# Design review of a minibinder against a bacterial alpha/beta fold hydrolase

The target is an alpha/beta fold hydrolase from a Gammaproteobacteria bacterium, possibly a single domain of the full protein.

Target sequence: MTTVYRRTEAELEGVRNRLKITVDEGLEPVADLAVERWFDNAFRKANPDVVTRIRKRLVSNDLTAYATAYEIFVEADREIGAALKQVRCPTLVMAGELDPGSTPEMAYRMATDLRDAHVVILPGLRHLAPLEDPAQVNRVLLEFLGID

Starting minibinder, 93 residues: GIKSFEVRFYILLLRPPKDLEDIKEDDSSIKLVKIGGLYFLELTIKFSKKESLKKSVKKLVNGFNKFFKFLGKNPNLKILLSGFFEVFPKEDN

Co-folded model of the target and the binder:
């Protein structure tokens, strides 16, 4: 899951470096590194089939299309963020506390552009929170909807 | 590098939608889709590898601007904006 939002220049440089590695080395080494970042060792040992499925999905992408799409998002980042001010409906913004790609800081920045935002940072979770702890995610959704 | 690709961006609707109409244009669409019993708004933006980066950026910005304007016209929605989107160089979605 990738968040498109206004990044700092340092954050954009990190994304550009990752894109360069993807273009130069292909999707397999990037997918291996991504899986290591997104899941801790305990999760990978307990859920090898989930991890394998995610890795296979990553490496099946068309490399050129994937890299091109990310380059476009990087260059459009600031203008898309500014457009968020037009959203008026109640909006839930969730981020895993330990997510290296969609950080809590980015979630709070997104919320400053939204008229009616509720931010929830999920303790201990990383990039794929619904897979990592579906019960915690479900509780947050039910609370946002006003259902106990 | 053969053809074109699509970017599809999904927002989960947390309340049942009412009277939403699809928007379709040459390079983009906004559609209500149902996946696994859940309702999503799907923004699709079409790109060509022949287009300049500058033109592609303007397309993406224009598509998202229309998408967020659409949400602004529909304040009765309740959404999850978790940054969920995928790149589909083919017809996988």
């Amino acid at each position: 899951m990738t968040t498109v939002y206004r990044r700092t220049e340092a954050e954009l440089e990190g994304v550009r470096n990752r894109l360069k590695i993807t273009v130069d080395e292909g999707l397999e080494p990037v997918a291996d590194l991504a899986v290591e970042r997104w899941f801790d060792n305990a999760f990978r040992k307990a859920n090898p089939d989930v991890v394998t499925r995610i890795r296979k999905r990553l490496v099946s992408n068309d490399l050129t299309a994937y890299a091109t799409a990310y380059e476009i998002f990087v260059e459009a980042d600031r203008e898309i963020g500014a457009a968020l001010k037009q959203v008026r409906c109640p909006t839930l913004v969730m981020a895993g506390e330990l997510d290296p790609g969609s950080t809590p800081e980015m979630a709070y920045r997104m919320a400053t552009d939204l008229r009616d935002a509720h931010v929830v940072i999920l303790p201990g979770l990383r990039h794929l929170a619904p897979l990592e702890d579906p019960a915690q995610v479900n509780r947050v959704l039910l609370e946002f909807l006003g259902i106990d | 590098g053969i053809k074109s690709f699509e970017v599809r961006f999904y927002i989960l609707l947390l309340r049942p939608p009412k009277d939403l109409e699809d928007i379709k244009e040459d390079d983009s669409s906004i559609k209500l889709v149902k996946i696994g019993g859940l309702y999503f708004l799907e923004l699709t933006i079409k790109f060509s590898k022949k287009e300049s980066l500058k033109k592609s950026v303007k397309k993406l910005v224009n598509g998202f601007n229309k998408f967020f304007k659409f949400l602004g016209k529909n304040p009765n929605l309740k959404i999850l904006l978790s940054g969920f989107f995928e790149v589909f160089p083919k017809e996988d979605n």

The site spans a largely helical face from Thr64 to Leu84, a loop and strand from Val87 to Met94, and a hydrophobic patch at Phe144 and Leu145. The starting binder lays its helix and part of its sheet against the helical face, and pairs its fifth strand with the target's strand.

None of these binders has been made or assayed; all structures and binding effects are predictions. Each variant is built from, and compared with, the best design so far, called the incumbent.

1. Lys49Tyr/Val61Leu/Leu77Lys ranks worse than the starting design. Tyr49, in a binder loop, adds contacts with target Ala65 and Thr68, and Leu61 reaches target Ile80. However, Lys77 only grazes target Cys89, where leucine rested, and binder Leu60 and Leu71 lose target Ile80 and Val87, respectively. The lost hydrophobic packing may outweigh the additions, though no edit is isolated.

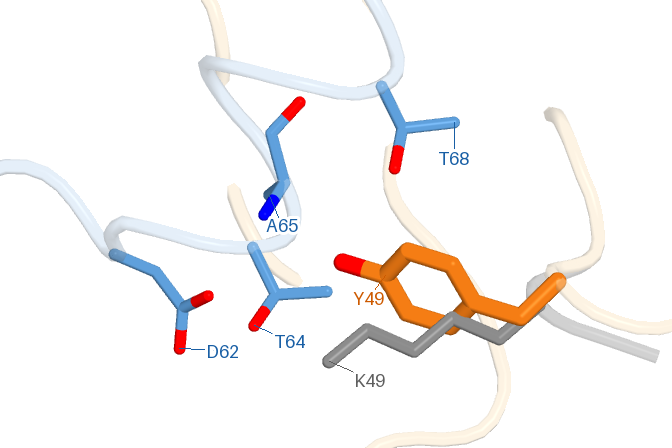
Lys49Tyr near target Asp62, Thr64, Ala65 and Thr68, with the old side chain gray, the new one orange and target residues blue. Dashes in these pictures mark polar contacts in a single prediction; only those that persist from model to model count as bonds in the text.

2. Leu60Arg, in the binder's helix, is predicted to diminish binding. Leucine lies against target Ile72, Phe73 and Ile80. Arginine trades Ile80 for Ala76 and hydrogen-bonds to the Phe73 backbone, while binder Val7 and Phe64 lose contact with Phe73. A long, charged side chain probably disturbs this hydrophobic cluster.

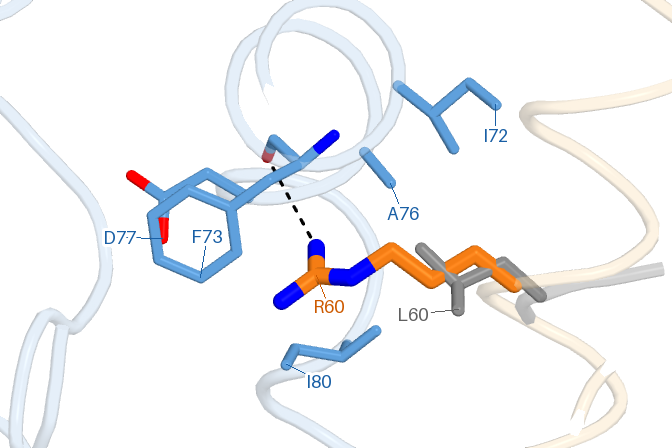
Leu60Arg among target Ile72, Phe73, Ala76, Asp77 and Ile80.

3. Phe5Ser/Leu81Val gives a large predicted loss. In the incumbent, Phe5 on the first strand covers target Ala65, Thr68 and Ala69, and Leu81 on the fifth meets target Thr91, Met110 and Leu114. The variant cannot be placed reliably on the target. Both edits remove nonpolar bulk, and either could be responsible.

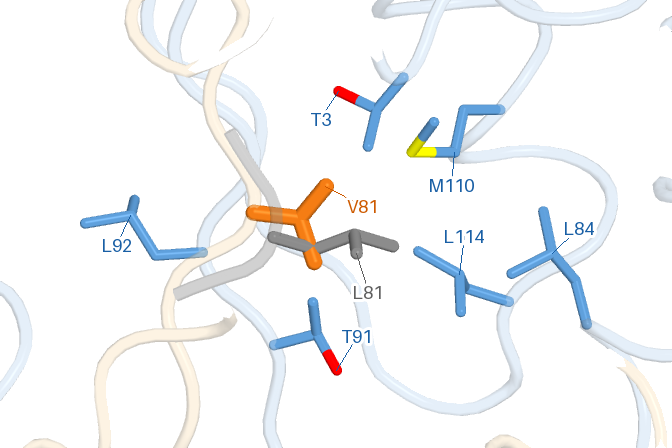
Leu81Val with target Thr91, Leu92, Met110, Leu114 and their neighbors.

4. Ser56Ala/Leu60His/Ile79Asn ranks far worse, again without a dependable binding position. The incumbent's Ser56 and Leu60 touch target Ile72, while its Ile79 lies against target Cys89 and Thr91 in the strand pairing. Placing polar groups at positions 60 and 79 plausibly costs hydrophobic burial, but the effects cannot be separated.

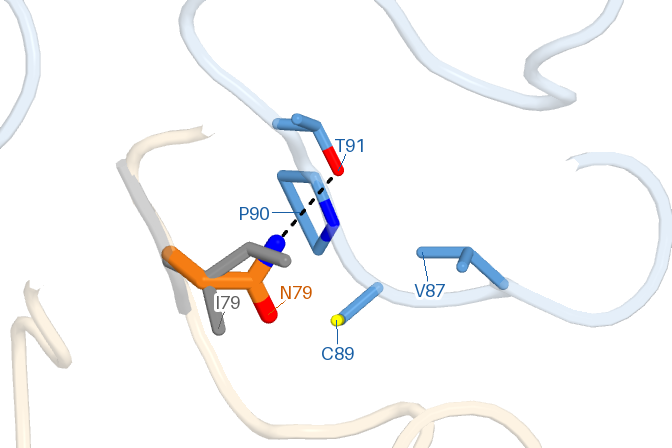
Ile79Asn beside target Val87, Cys89, Pro90 and Thr91.

5. Phe68Tyr/Phe85Tyr is predicted to boost binding and becomes the incumbent. Tyr68, on the binder's helix, keeps the contacts with target Ala83, Leu84 and Val87. Tyr85, on the sixth strand, keeps target Phe73 but here leaves Thr2. Elsewhere, binder Leu60 gains target Ala76, and binder Ser82 hydrogen-bonds to the backbone of target Met94. Neither new hydroxyl has an evident target partner, so the benefit may be indirect.

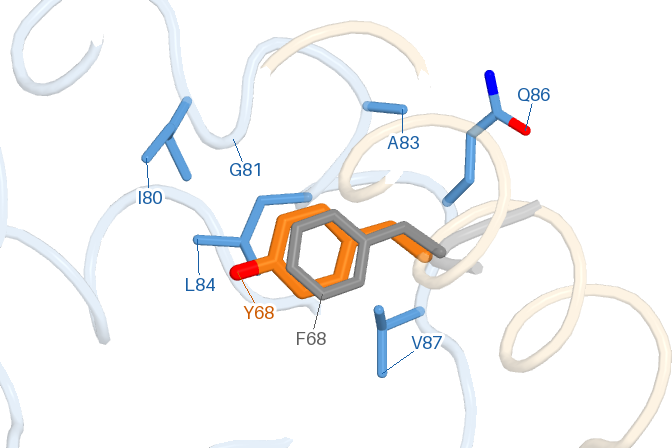
Phe68Tyr near target Ile80, Ala83, Leu84, Gln86 and Val87.

6. With Lys78Glu, the design is less likely to bind, by the model. This fifth-strand lysine lies along target Pro90, Phe144 and Leu145, hydrogen-bonds to the Phe144 backbone and forms a salt bridge with Asp148. Glutamate retains only Pro90, and binder Arg15 also loses its bridge to Asp148. A negative charge appears poorly suited to the target's acidic end.

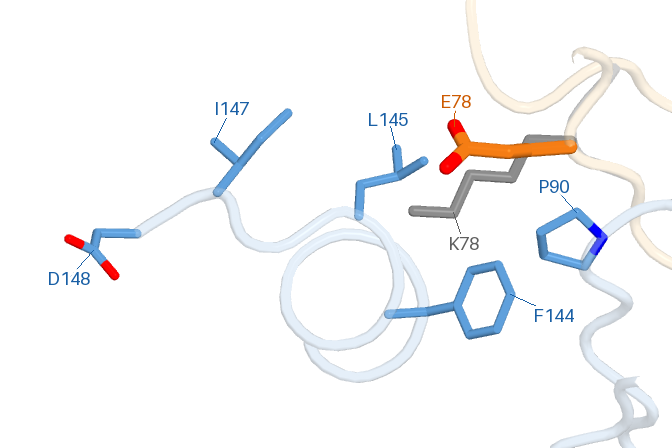
Lys78Glu with target Pro90, Phe144, Leu145, Ile147 and Asp148.

7. Tyr68Phe/Leu77Ala/Tyr85Phe, which restores both phenylalanines and shortens a loop side chain, ranks far worse. Binder positions 68 and 77 keep their partners, but Phe85 leaves target Phe73 and only brushes Met1 and Thr2. The salt bridges to target Asp148 also disappear. These losses may contribute, although they do not clearly explain so large a drop.

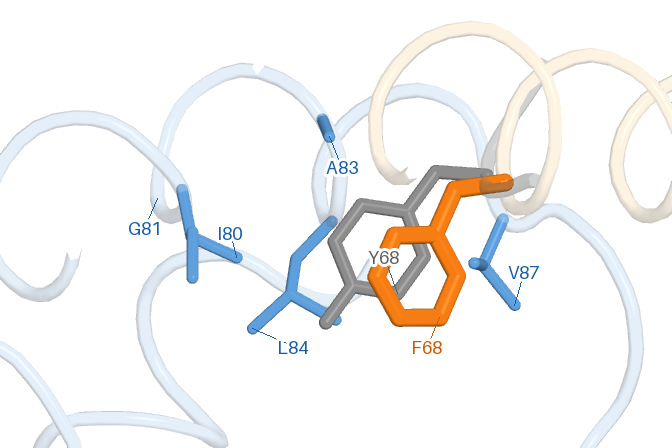
Tyr68Phe near target Ile80, Gly81, Ala83, Leu84 and Val87.

8. Ile2Leu brings a predicted gain and is carried forward. Isoleucine in the binder's N-terminal loop has no stable partner, whereas leucine rests against target Asp62. The two are equal in size, so moving the branch farther from the backbone probably improves the fit at this edge of the site.

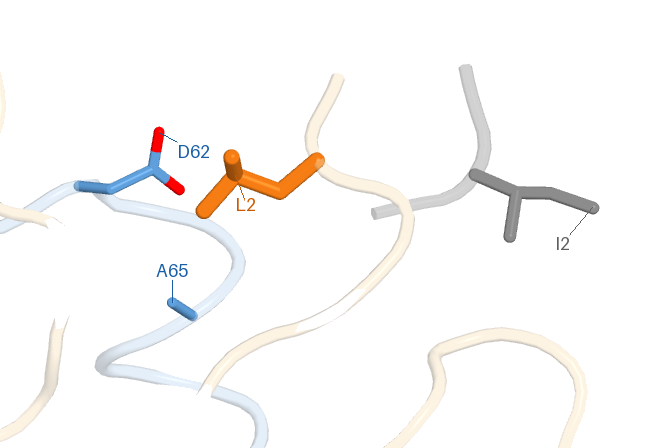
Ile2Leu near target Asp62 and Ala65, with the earlier binder overlaid on the variant's pose.

9. Leu60Met/Val61Thr/Asn65Tyr ranks about level with the incumbent, which stays. Along the binder's helix, Met60 keeps target Ile72, Phe73 and Ala76, Thr61 adds a hydrogen bond to target Glu79, and position 65 shifts from target Ala83 to Gln86. Flexible, nonpolar methionine seems an acceptable substitute for leucine, at least in this combination.

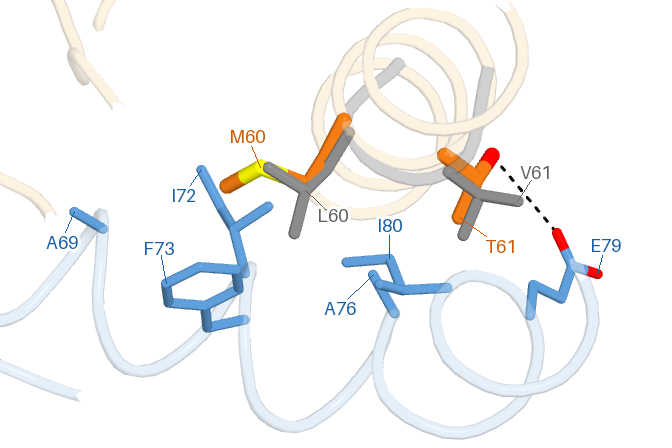
Leu60Met and Val61Thr facing target Ala69, Ile72, Phe73, Ala76, Glu79 and Ile80.

10. Leu77Ala/Phe84Ser/Glu91Tyr ranks better, and all three edits enter the incumbent. Glu91, on the binder's sixth strand, makes a backbone hydrogen bond with target Ser60 but puts its charge near target Asp62. Tyrosine instead lies against Asp62 and hydrogen-bonds to it. Binder Ala77 still touches target Cys89, position 84 has no lasting contact before or after, and binder Leu2 settles on target Thr64 and Ala65. Relief of charge repulsion is a plausible reason, though Glu91Tyr is not tested alone.

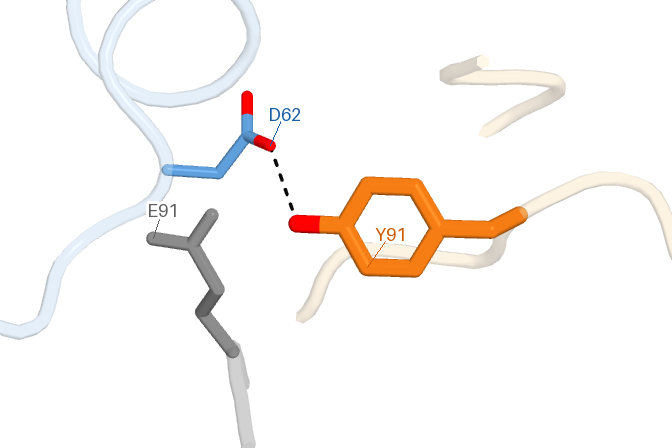
Glu91Tyr beside target Asp62, with the earlier binder overlaid on the variant's pose.

11. Leu2Arg is predicted to diminish binding. Leucine's contacts with target Thr64 and Ala65 vanish, and arginine finds no stable partner, not even the acidic Asp62. Binder Pro89 also loses target Asp62. This edge seems to reward a well-fitted nonpolar side chain more than a positive charge.

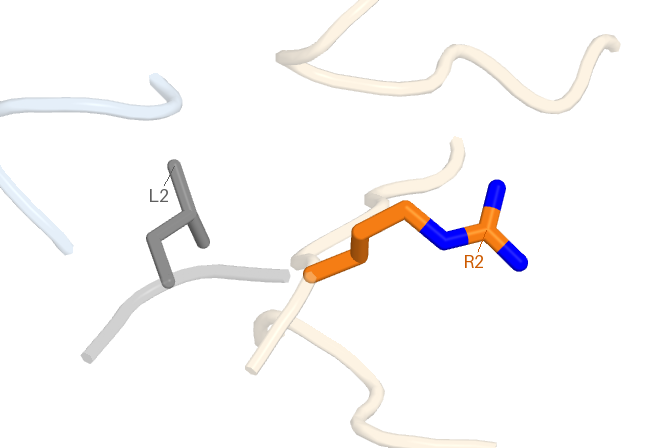
Leu2Arg, with the earlier binder overlaid on the variant's pose and no target residue near enough to draw.

12. Tyr68Ser produces a predicted loss. The ring spans target Ala83, Leu84 and Val87, while serine reaches only Ala83 and hydrogen-bonds to its backbone. Contacts also shift along the binder's helix and sheet. The new bond apparently cannot make up for uncovering the hydrophobic patch.

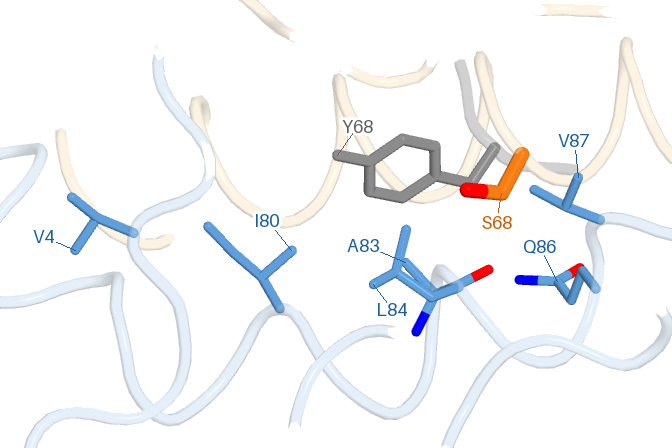
Tyr68Ser with target Val4, Ile80, Ala83, Leu84, Gln86 and Val87.

13. Phe5Thr/Leu60Trp is far less likely to bind, by the model. Binder Thr5 only skims target Ala65, giving up Thr68 and Ala69. Trp60 keeps target Ile72 and Phe73 but exchanges Ile80 for Ala76. Binder Val7 loses target Phe73, and binder Phe9 and Phe64 lose target Val4. Too little bulk at position 5, too much at 60, or both could explain the result.

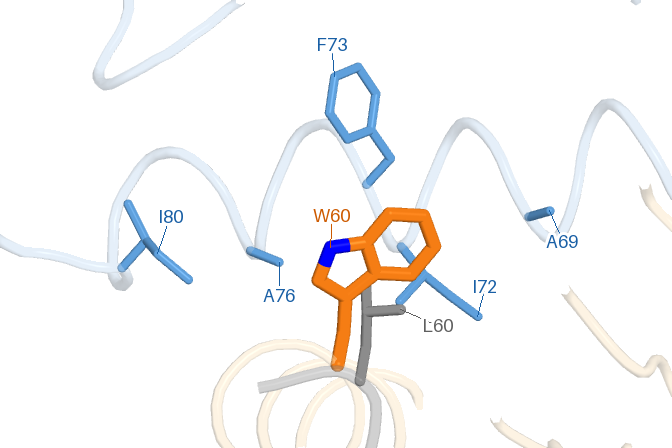
Leu60Trp among target Ala69, Ile72, Phe73, Ala76 and Ile80.

14. Tyr68Phe alone leaves predicted binding essentially unchanged, and the incumbent keeps tyrosine. Either ring covers target Ala83, Leu84 and Val87, so the hydroxyl looks dispensable. This suggests that position 85 matters more in variant 5, although the surrounding sequence has since changed.

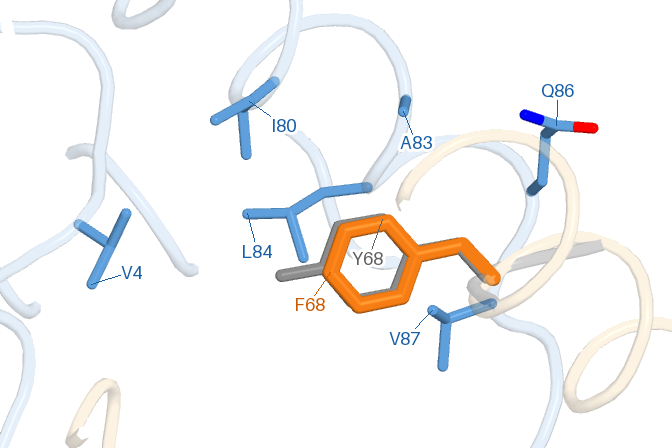
Tyr68Phe with target Val4, Ile80, Ala83, Leu84, Gln86 and Val87.

15. Val57Lys/Tyr68Phe ranks about the same and is not adopted. On the binder's helix, Lys57 gives up target Ile72, keeps Glu75 and Ala76, and forms a salt bridge with Glu79. Phe68 preserves the ring's contacts. The new charge pair may roughly offset the lost hydrophobic contact.

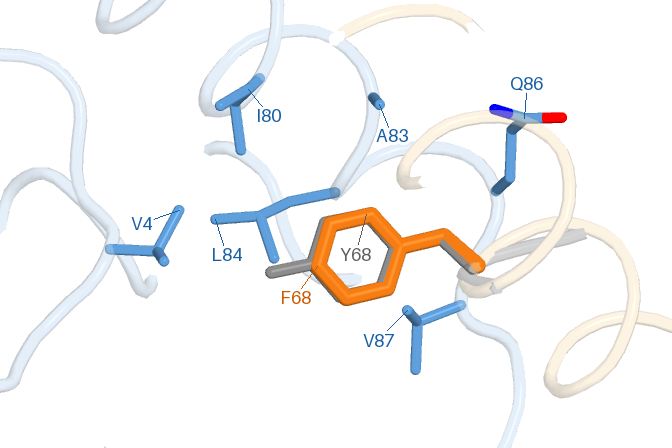
The Tyr68Phe edit of this pair, near target Val4, Ile80, Ala83, Leu84, Gln86 and Val87.

16. For Pro89Ser, the outcome is a predicted loss. Proline on the binder's sixth strand sits against target Asp62, while serine makes only a glancing contact with Ala65. Binder Phe9 moves from target Val4 to Phe73, and binder Phe64 also loses Val4. Proline's compact ring may provide both fit and backbone restraint.

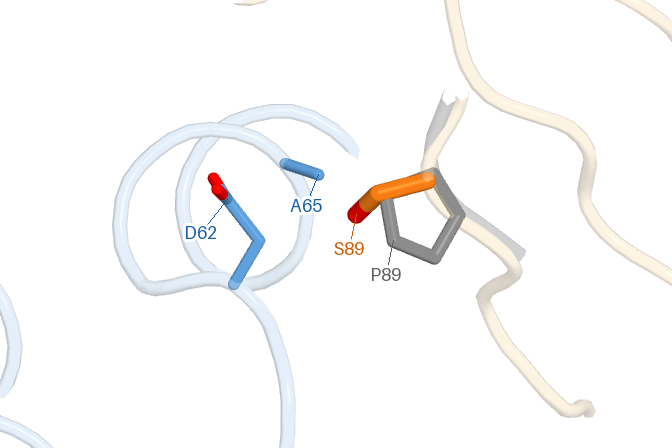
Pro89Ser near target Asp62 and Ala65.

17. Leu53Tyr/Val57Phe/Val61Ile ranks worse. All three helix side chains grow, yet none gains a partner. Tyr53 loses target Glu71, Phe57 loses target Ile72, and Ile61 matches valine's contacts. Binder Phe5 also slips off target Ala65. The extra bulk probably fits poorly between the helices.

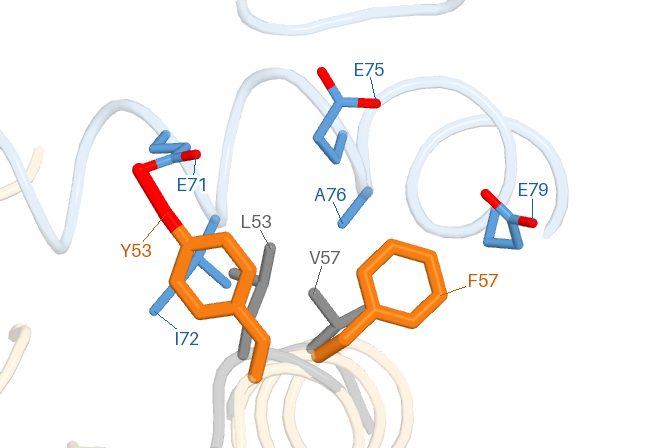
Val57Phe and Leu53Tyr facing target Glu71, Ile72, Glu75, Ala76 and Glu79.

18. Leu53Arg/Lys69Asn/Pro89Phe is predicted to diminish binding. Binder Arg53 leaves target Ile72 and forms salt bridges with Glu71 and Glu75. Asn69 hydrogen-bonds to target Gln86, which lysine hardly reached, and Phe89 trades target Asp62 for Asn61, Ala65, Tyr66 and Ala69. Meanwhile, binder Phe9 loses target Val4, binder Val87 loses target Ala65, and binder Lys78 loses its hydrogen bond to target Leu145. The displaced contacts may be worth more than the new ones, but no single edit can be blamed.

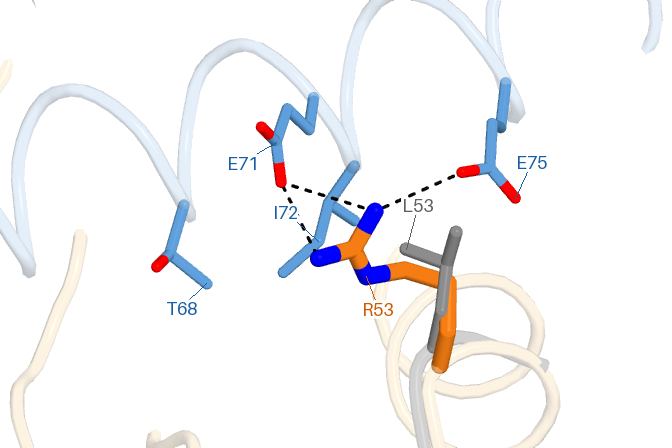
Leu53Arg near target Thr68, Glu71, Ile72 and Glu75.

The best design overall is variant 10, which carries Ile2Leu/Phe68Tyr/Leu77Ala/Phe84Ser/Phe85Tyr/Glu91Tyr. It ranks far better than the start, and its interface is predicted with confidence.

Final sequence: GLKSFEVRFYILLLRPPKDLEDIKEDDSSIKLVKIGGLYFLELTIKFSKKESLKKSVKKLVNGFNKFYKFLGKNPNAKILLSGSYEVFPKYDN

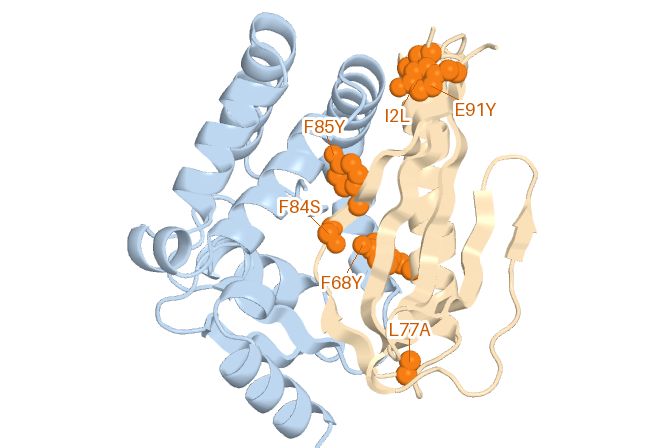
The final complex, with the target pale blue, the binder pale orange and the side chains that differ from the start as orange spheres.

The predictions favor a hydrophobic center over target Ile72, Phe73 and Ile80, supplied by binder Val7, Leu53, Val57, Leu60, Phe64 and Tyr85. Position 60 suits a medium-sized nonpolar residue, leucine or perhaps methionine. Aromatic rings flank this center, with binder Phe5 over target Ala65, Thr68 and Ala69, and tyrosine or phenylalanine at binder position 68 over target Ala83, Leu84 and Val87.

Along the target's strand, the favored design keeps backbone pairing through nonpolar binder Ile79 and Leu81, with Lys78 reaching the target's C-terminal end. Around target Asp62 to Ala65, the predictions favor binder Leu2 and Pro89 and, less certainly, a neutral hydrogen-bonding residue such as Tyr91.

On the binder, they disfavor arginine at 2 or 60, glutamate at 78, and serine at 68 or 89. Combined edits also caution against small polar residues at 5, polar or smaller residues at 79 and 81, and large rings at 53, 57 and 60. Added hydrogen bonds and salt bridges generally bring no predicted gain when the edited side chain gives up hydrophobic packing to make them.